# Substitutions in a minibinder against a HigA antidote protein

The target was a HigA family addiction module antidote protein from Betaproteobacteria.

Target sequence: MTEAAQQLGVTRTALSRVLNGHAAISPEMARRIEAWLGPDRGGRAELWLGMQLDYDLWVAEQKPAPKVVRAPELVSA

Starting binder: SLSLLEFARRHPEAAERAMRILASQGGRRINRREIIDAIASAYRGDPDRAERVRRALERAEETPPHAILLAFVIFHLLRERERQ

Modelled complex:
């Protein structure tokens, strides 16, 4: 893990928090992972951010539906 | 089950599968179920192990699927460098 954190240019703690699920993959981290893998291995930033988005939504959906007042109809009023 | 890197060390065939997942996506998103299925398929020839791997990944509620994939990628690339 120490070598991977050094290659990514992040602290060991920052990488560990991502790997333990205690921190999200940020856009900055996703760009670092993309650069680290290079063009031939795949794993572009959009892939990591998309997986993070899907996971964050899944987590939110495990909670009770939020109580929200429906927005007013959008008409020329 | 305690940490994703320890899990990856115990399942090295899955690390090679993780690299193939990355190479094959081309920018298409992959959801949690697809990640788990792809990793477990690395052990297709050992159904008992494939099922144990699948169940461990399914039970890791606090473990995001992309963290699992990243752990396997890290393990794979560091192992390649150590082989010299």
């Amino acid at each position: 893990m120490t070598e991977a954190a050094q290659q990514l240019g992040v602290t060991r703690t920052a990488l560990s928090r991502v790997l333990n699920g205690h921190a999200a993959i940020s856009p900055e981290m996703a760009r670092r992972i993309e650069a680290w893998l290079g063009p031939d291995r795949g794993g572009r930033a959009e892939l990591w951010l998309g997986m993070q988005l899907d996971y964050d939504l899944w987590v939110a959906e495990q909670k009770p539906a939020p109580k929200v007042v429906r927005a007013p109809e959008l008409v020329s009023a | 089950s305690l940490s994703l890197l320890e899990f990856a060390r115990r399942h090295p065939e899955a690390a090679e599968r993780a690299m193939r997942i990355l190479a094959s996506q081309g920018g298409r998103r992959i959801n949690r179920r697809e990640i788990i299925d792809a990793i477990a398929s690395a052990y297709r020839g050992d159904p008992d192990r494939a099922e144990r791997v699948r169940r461990a990944l399914e039970r890791a509620e606090e473990t995001p699927p992309h963290a699992i994939l990243l752990a396997f990628v890290i393990f794979h690339l560091l192992r390649e460098r150590e082989r010299q």

All structures and binding effects here were computed, and would need experiments to confirm them.

Step 1. Gln25Phe and Leu70Val made the starting binder far less likely to bind, by the model, with no reliable pose. Gln25 had rested against target Leu47, while Leu70, in helix 5, had nestled among target Leu19, Ile33 and Trp48. Valine may be too short for that hydrophobic patch, though neither substitution was tested alone.

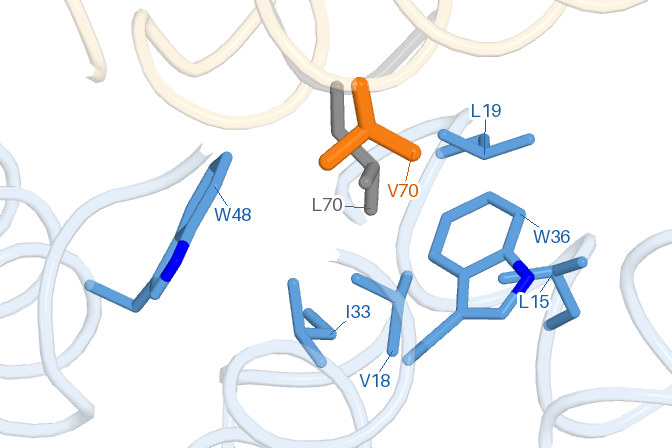
Leu70Val near target Leu19, Ile33 and Trp48, with the old side chain gray, the new one orange and target residues blue. Only one of the repeated predictions is pictured each time, with dashes for its possible hydrogen bonds; the text follows the consensus of the predictions, so the two can differ.

Step 2. Pro64Thr with His66Leu also made predicted binding far less likely, leaving no dependable pose. Loop residue Pro64 had touched target Gly21 and Tyr55. His66, in helix 5, had sat among target Ile25, Trp48, Met51 and Tyr55 and hydrogen-bonded to Gln52, which a leucine side chain cannot do.

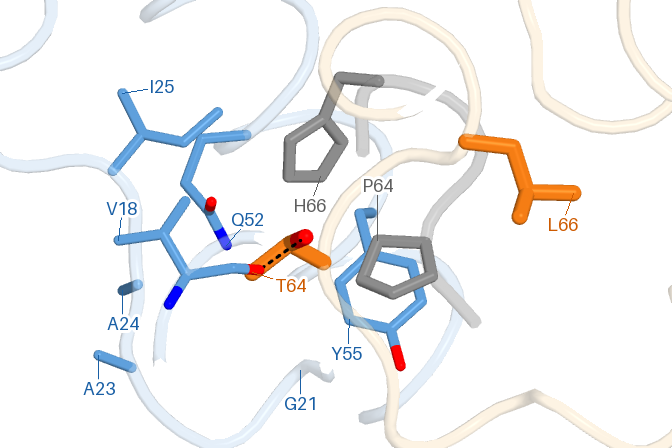
His66Leu and Pro64Thr near target Gly21, Ile25, Gln52 and Tyr55.

Step 3. With Leu22Met and Ala67Thr, the model found binding less likely. Met22, in helix 2, kept leucine's contacts with target Gly43 and Trp48 and added Leu37, Gly42 and Leu47, while position 67 still met target Leu19. Other contacts disappeared, including binder Val73 against target Trp36, so the longer methionine may have unsettled nearby packing.

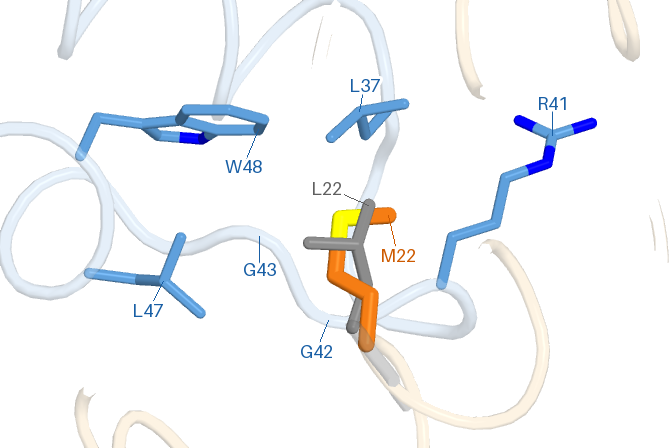
Leu22Met among target Leu37, Gly43, Leu47 and Trp48.

Step 4. Leu70Asn and Leu78Met left the design far less likely to bind, by the model, which could not place it confidently. Leu78 had touched target Glu3. The likelier problem was polar asparagine at position 70, where hydrophobic neighbors would poorly repay the cost of shedding water.

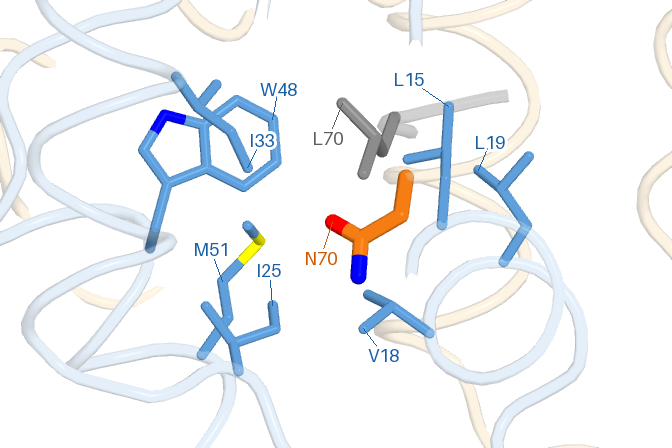
Leu70Asn near target Leu19, Ile33 and Trp48.

Step 5. Pro64Arg plus Ile74Leu sharply lowered the predicted likelihood of binding, and no trustworthy pose emerged. Ile74, in helix 5, had fitted against target Ala4, Leu15, Leu19 and Trp36. Leucine's different branching may have spoiled that fit, or losing proline may have loosened the preceding loop.

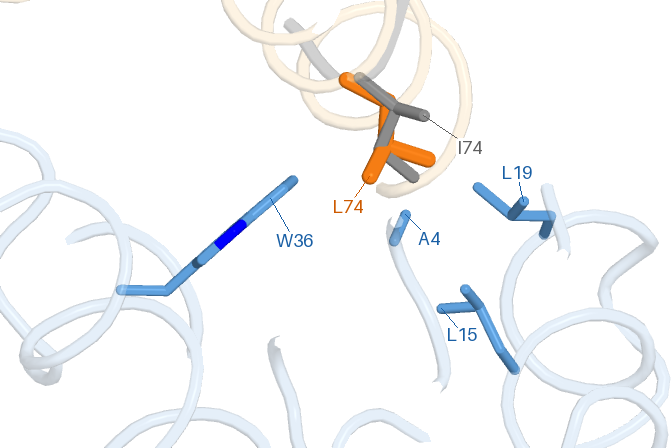
Ile74Leu beside target Ala4, Leu15, Leu19 and Trp36.

Step 6. Leu70Tyr and Leu78Phe made binding far less likely in the model, again without a credible pose. Both put aromatic rings on helix 5. The space that Leu70 had occupied beside target Ile33 and Trp48 may not accommodate tyrosine's bulk or its hydroxyl.

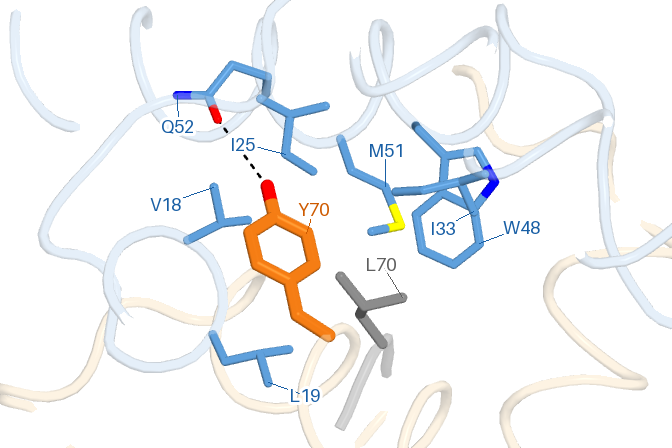
Leu70Tyr near target Leu19, Ile25, Ile33 and Trp48.

Step 7. Ile30Val with Leu70Lys gave a design far less likely to bind, by the model, and its placement was uncertain. Loop residue Ile30 had leaned on target Met51. Trimming it was a modest change, whereas lysine would bring a charge into the hydrophobic patch, probably the greater cost.

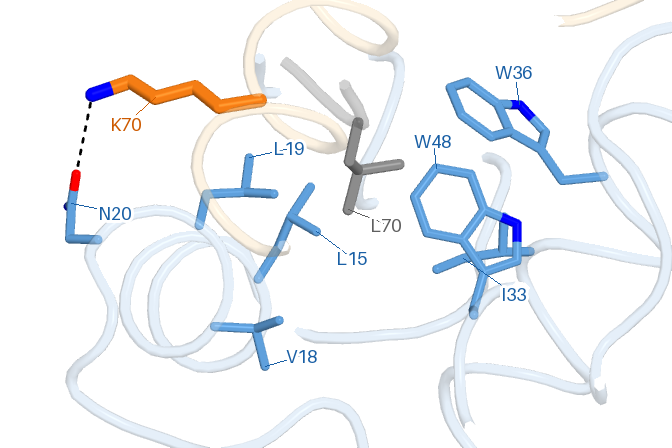
Leu70Lys near target Leu19, Ile33, Trp36 and Trp48.

Step 8. After Pro64Met and His66Glu, predicted binding was far less likely, so the starting design remained the parent. No convincing pose formed. Glutamate would put a negative charge where histidine's ring had met target Trp48 and Tyr55, although losing the rigid proline may also have mattered.

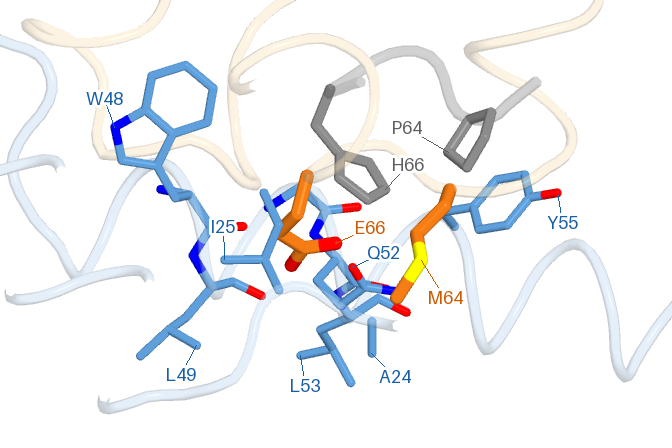
His66Glu and Pro64Met laid onto the parent's pose, near target Ile25, Trp48, Gln52 and Tyr55.

Step 9. Ile30Val and Glu62His made the design more likely to bind, by the model, and it became the parent. Val30 kept the contact with target Met51, and loop residue His62, like the glutamate, only grazed target Tyr55. Binder Leu22 gained target Leu37, while binder Gln25 lost target Leu47. These small shifts did not clearly explain the gain, but they left Leu70Lys the main suspect in step 7.

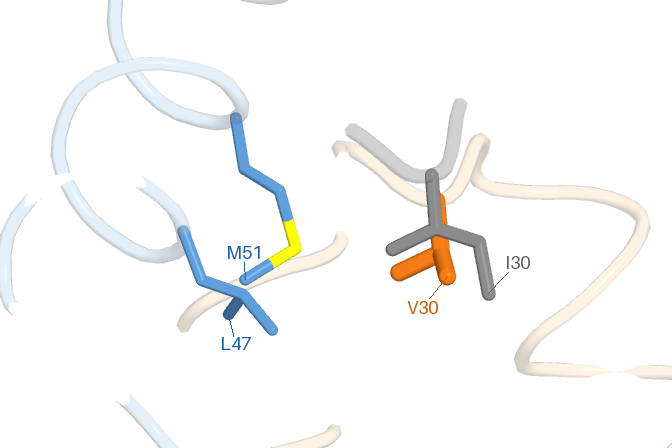
Ile30Val beside target Leu47 and Met51.

Step 10. Leu5Glu and the reversal Val30Ile made predicted binding less likely. In helix 1, Leu5 had touched target Met1 and Leu19, but glutamate kept only Met1. Position 30 met target Met51 either way. Losing a hydrophobic contact plausibly hurt, though the reversal could have contributed.

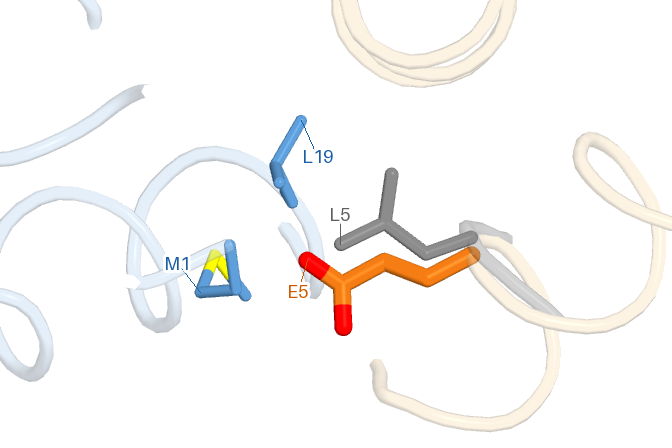
Leu5Glu beside target Met1 and Leu19.

Step 11. With Gln25Arg and Gly45Asp, the model found binding more likely, and both were carried into the new parent. Neither old residue had steadily contacted the target. Arg25, in helix 2, only brushed target Leu47, and loop residue Asp45 found no lasting partner. However, binder Gly27 gained a backbone-to-backbone hydrogen bond with target Leu47, suggesting an indirect benefit through loop positioning.

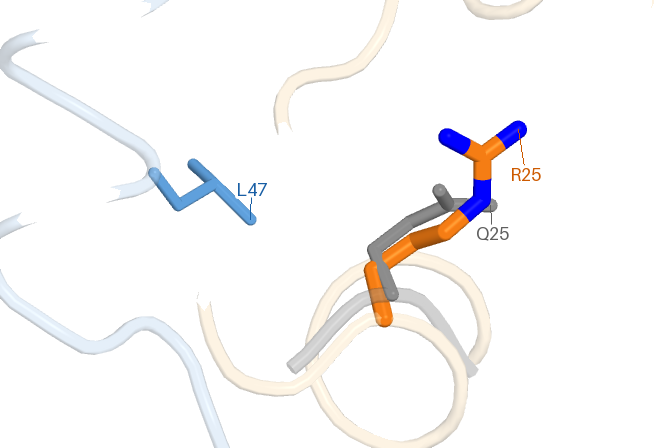
Gln25Arg beside target Leu47.

Step 12. Gly26Met and Ala71Ile left the design far less likely to bind, by the model. Gly26 had skimmed target Gly43, Arg44 and Leu47, whereas methionine made no steady contact. Ile71 pressed on target Leu19 more than alanine had, but binder Leu5 lost target Met1 and Leu19, and binder Met19 lost target Arg41. The added bulk may have displaced existing contacts.

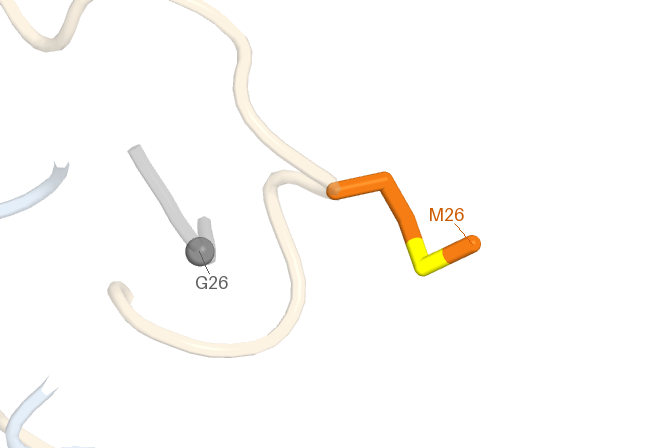
Gly26Met with the parent laid onto the new pose and no target residue close enough to draw.

Step 13. Leu77Tyr plus Leu78Trp lowered the predicted likelihood of binding. Late in helix 5, Tyr77 kept target Trp36 and Arg41, added Leu37 and hydrogen-bonded to Arg41. Trp78, however, lost leucine's contact with target Glu3, which may have outweighed those additions.

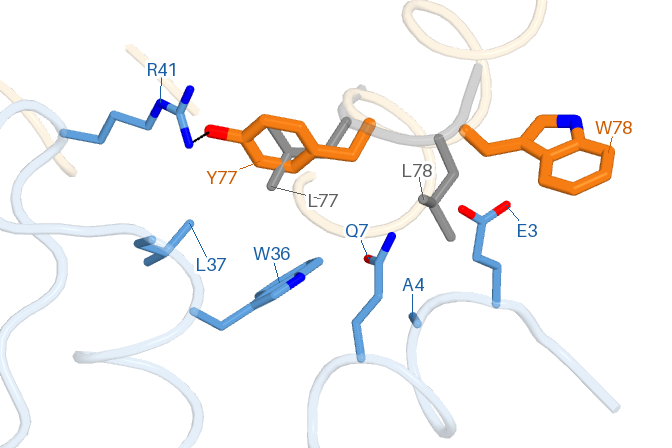
Leu77Tyr and Leu78Trp near target Glu3, Trp36, Leu37 and Arg41.

Step 14. Arg25Tyr and Ile74Leu made binding less likely in the model. Tyr25 settled against target Leu47, but Leu74 retained only target Trp36, losing Ala4, Leu15 and Leu19. Binder Leu5 also lost its contacts. Together with step 5, this suggested that isoleucine's shape mattered, although Ile74Leu was never isolated.

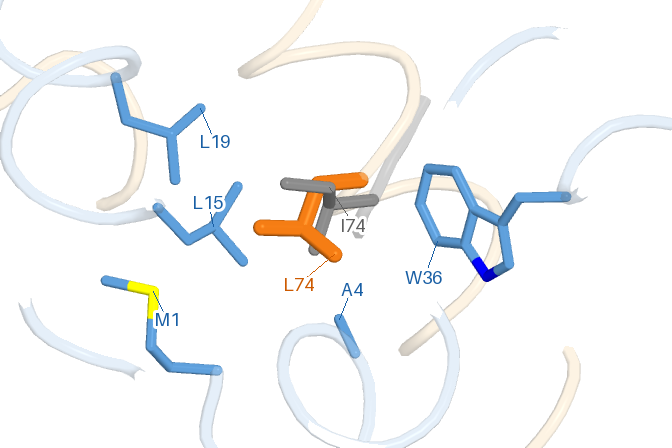
Ile74Leu near target Met1, Ala4, Leu15, Leu19 and Trp36.

Step 15. Arg29Asn with His62Trp gave a design far less likely to bind, by the model. In the parent, Arg29 had lain against target Gly50 and formed a salt bridge with Asp54, while His62 had made a backbone hydrogen bond to target Tyr55. Neither replacement held a steady contact. Short, neutral asparagine cannot form that bridge, and tryptophan may have shifted its own loop.

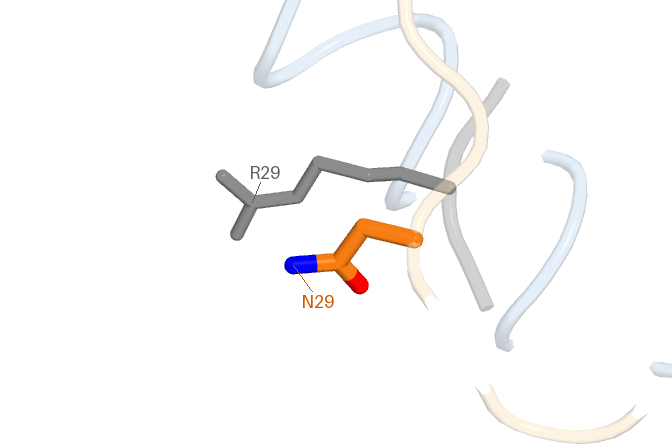
Arg29Asn with the parent laid onto the new pose and no target residue within drawing range.

Step 16. After Val30Met and Leu77Val, predicted binding was less likely. Met30 only grazed target Met51, and the shorter Val77 kept target Trp36 but lost Arg41. Binder Gly27's hydrogen bond and some of Leu22's packing also vanished, so either site could have been responsible.

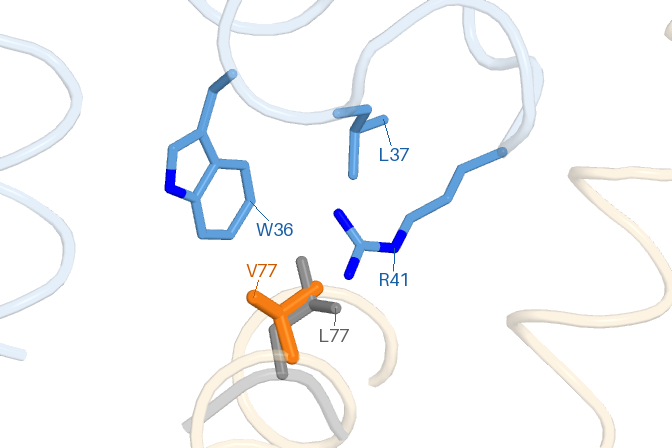
Leu77Val beside target Trp36, Leu37 and Arg41.

Step 17. His11Met and Leu70Ala made the design far less likely to bind, by the model, with no reliable pose. Loop residue His11 had made no steady target contact, so suspicion fell on alanine, probably too small to fill leucine's place against target Leu19, Ile33 and Trp48.

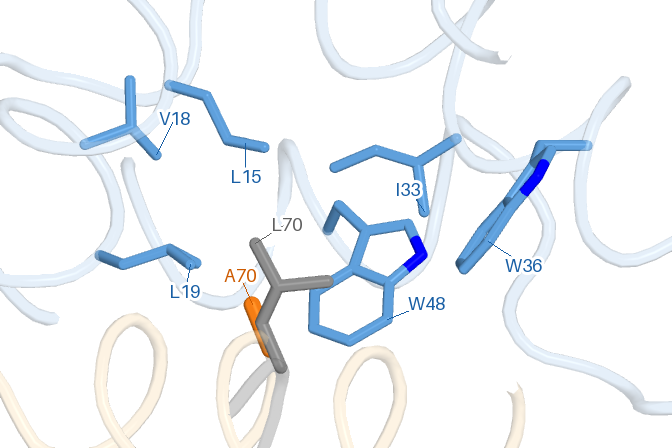
Leu70Ala near target Leu19, Ile33 and Trp48.

Step 18. With Ala23Thr and Glu80Arg, the model found binding less likely. Thr23 firmed up alanine's glancing contact with target Arg41, while position 80 had no steady partner before or after. Binder Leu22 and Gly27 both lost their hold on target Leu47, perhaps because the branched threonine nudged helix 2.

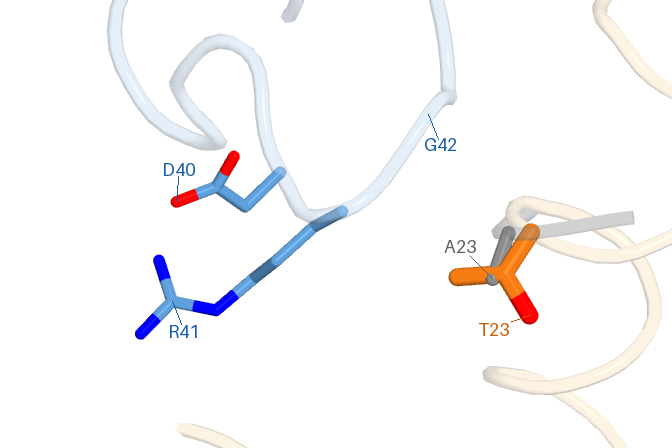
Ala23Thr beside target Asp40, Arg41 and Gly42.

The best design came from step 11 and carried Gln25Arg, Ile30Val, Gly45Asp and Glu62His. By the model, it was far more likely to bind than the starting binder.

Final sequence: SLSLLEFARRHPEAAERAMRILASRGGRRVNRREIIDAIASAYRDDPDRAERVRRALERAEHTPPHAILLAFVIFHLLRERERQ

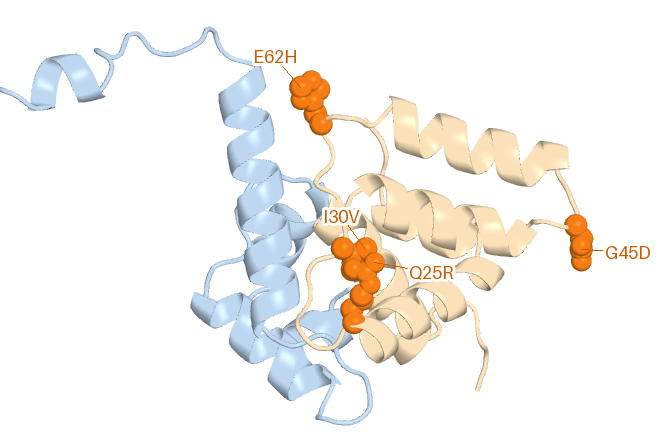
The final complex, with the target pale blue, the binder pale orange and side chains that differ from the start as orange spheres.

The predictions favored a binder whose helix 5 closely fits the target's hydrophobic surface. That meant leucine at 70 against target Leu19, Ile33 and Trp48, isoleucine at 74 against target Ala4, Leu15, Leu19 and Trp36, and histidine at 66 to combine ring packing with a hydrogen bond to target Gln52. Binder Pro64, Val73 and leucines at 5, 22, 77 and 78 supplied the surrounding packing.

In the loops, the predictions favored a long, positive side chain at 29 facing target Asp54, and backbone hydrogen bonds from binder Gly27 and His62 to target Leu47 and Tyr55, respectively. They disfavored smaller, aromatic, polar or charged residues at 70, altered branching at 74, and extra bulk that added one contact at the expense of others. The gains came from the periphery with the hydrophobic center intact, and because substitutions came in pairs, each single-position preference remains an inference.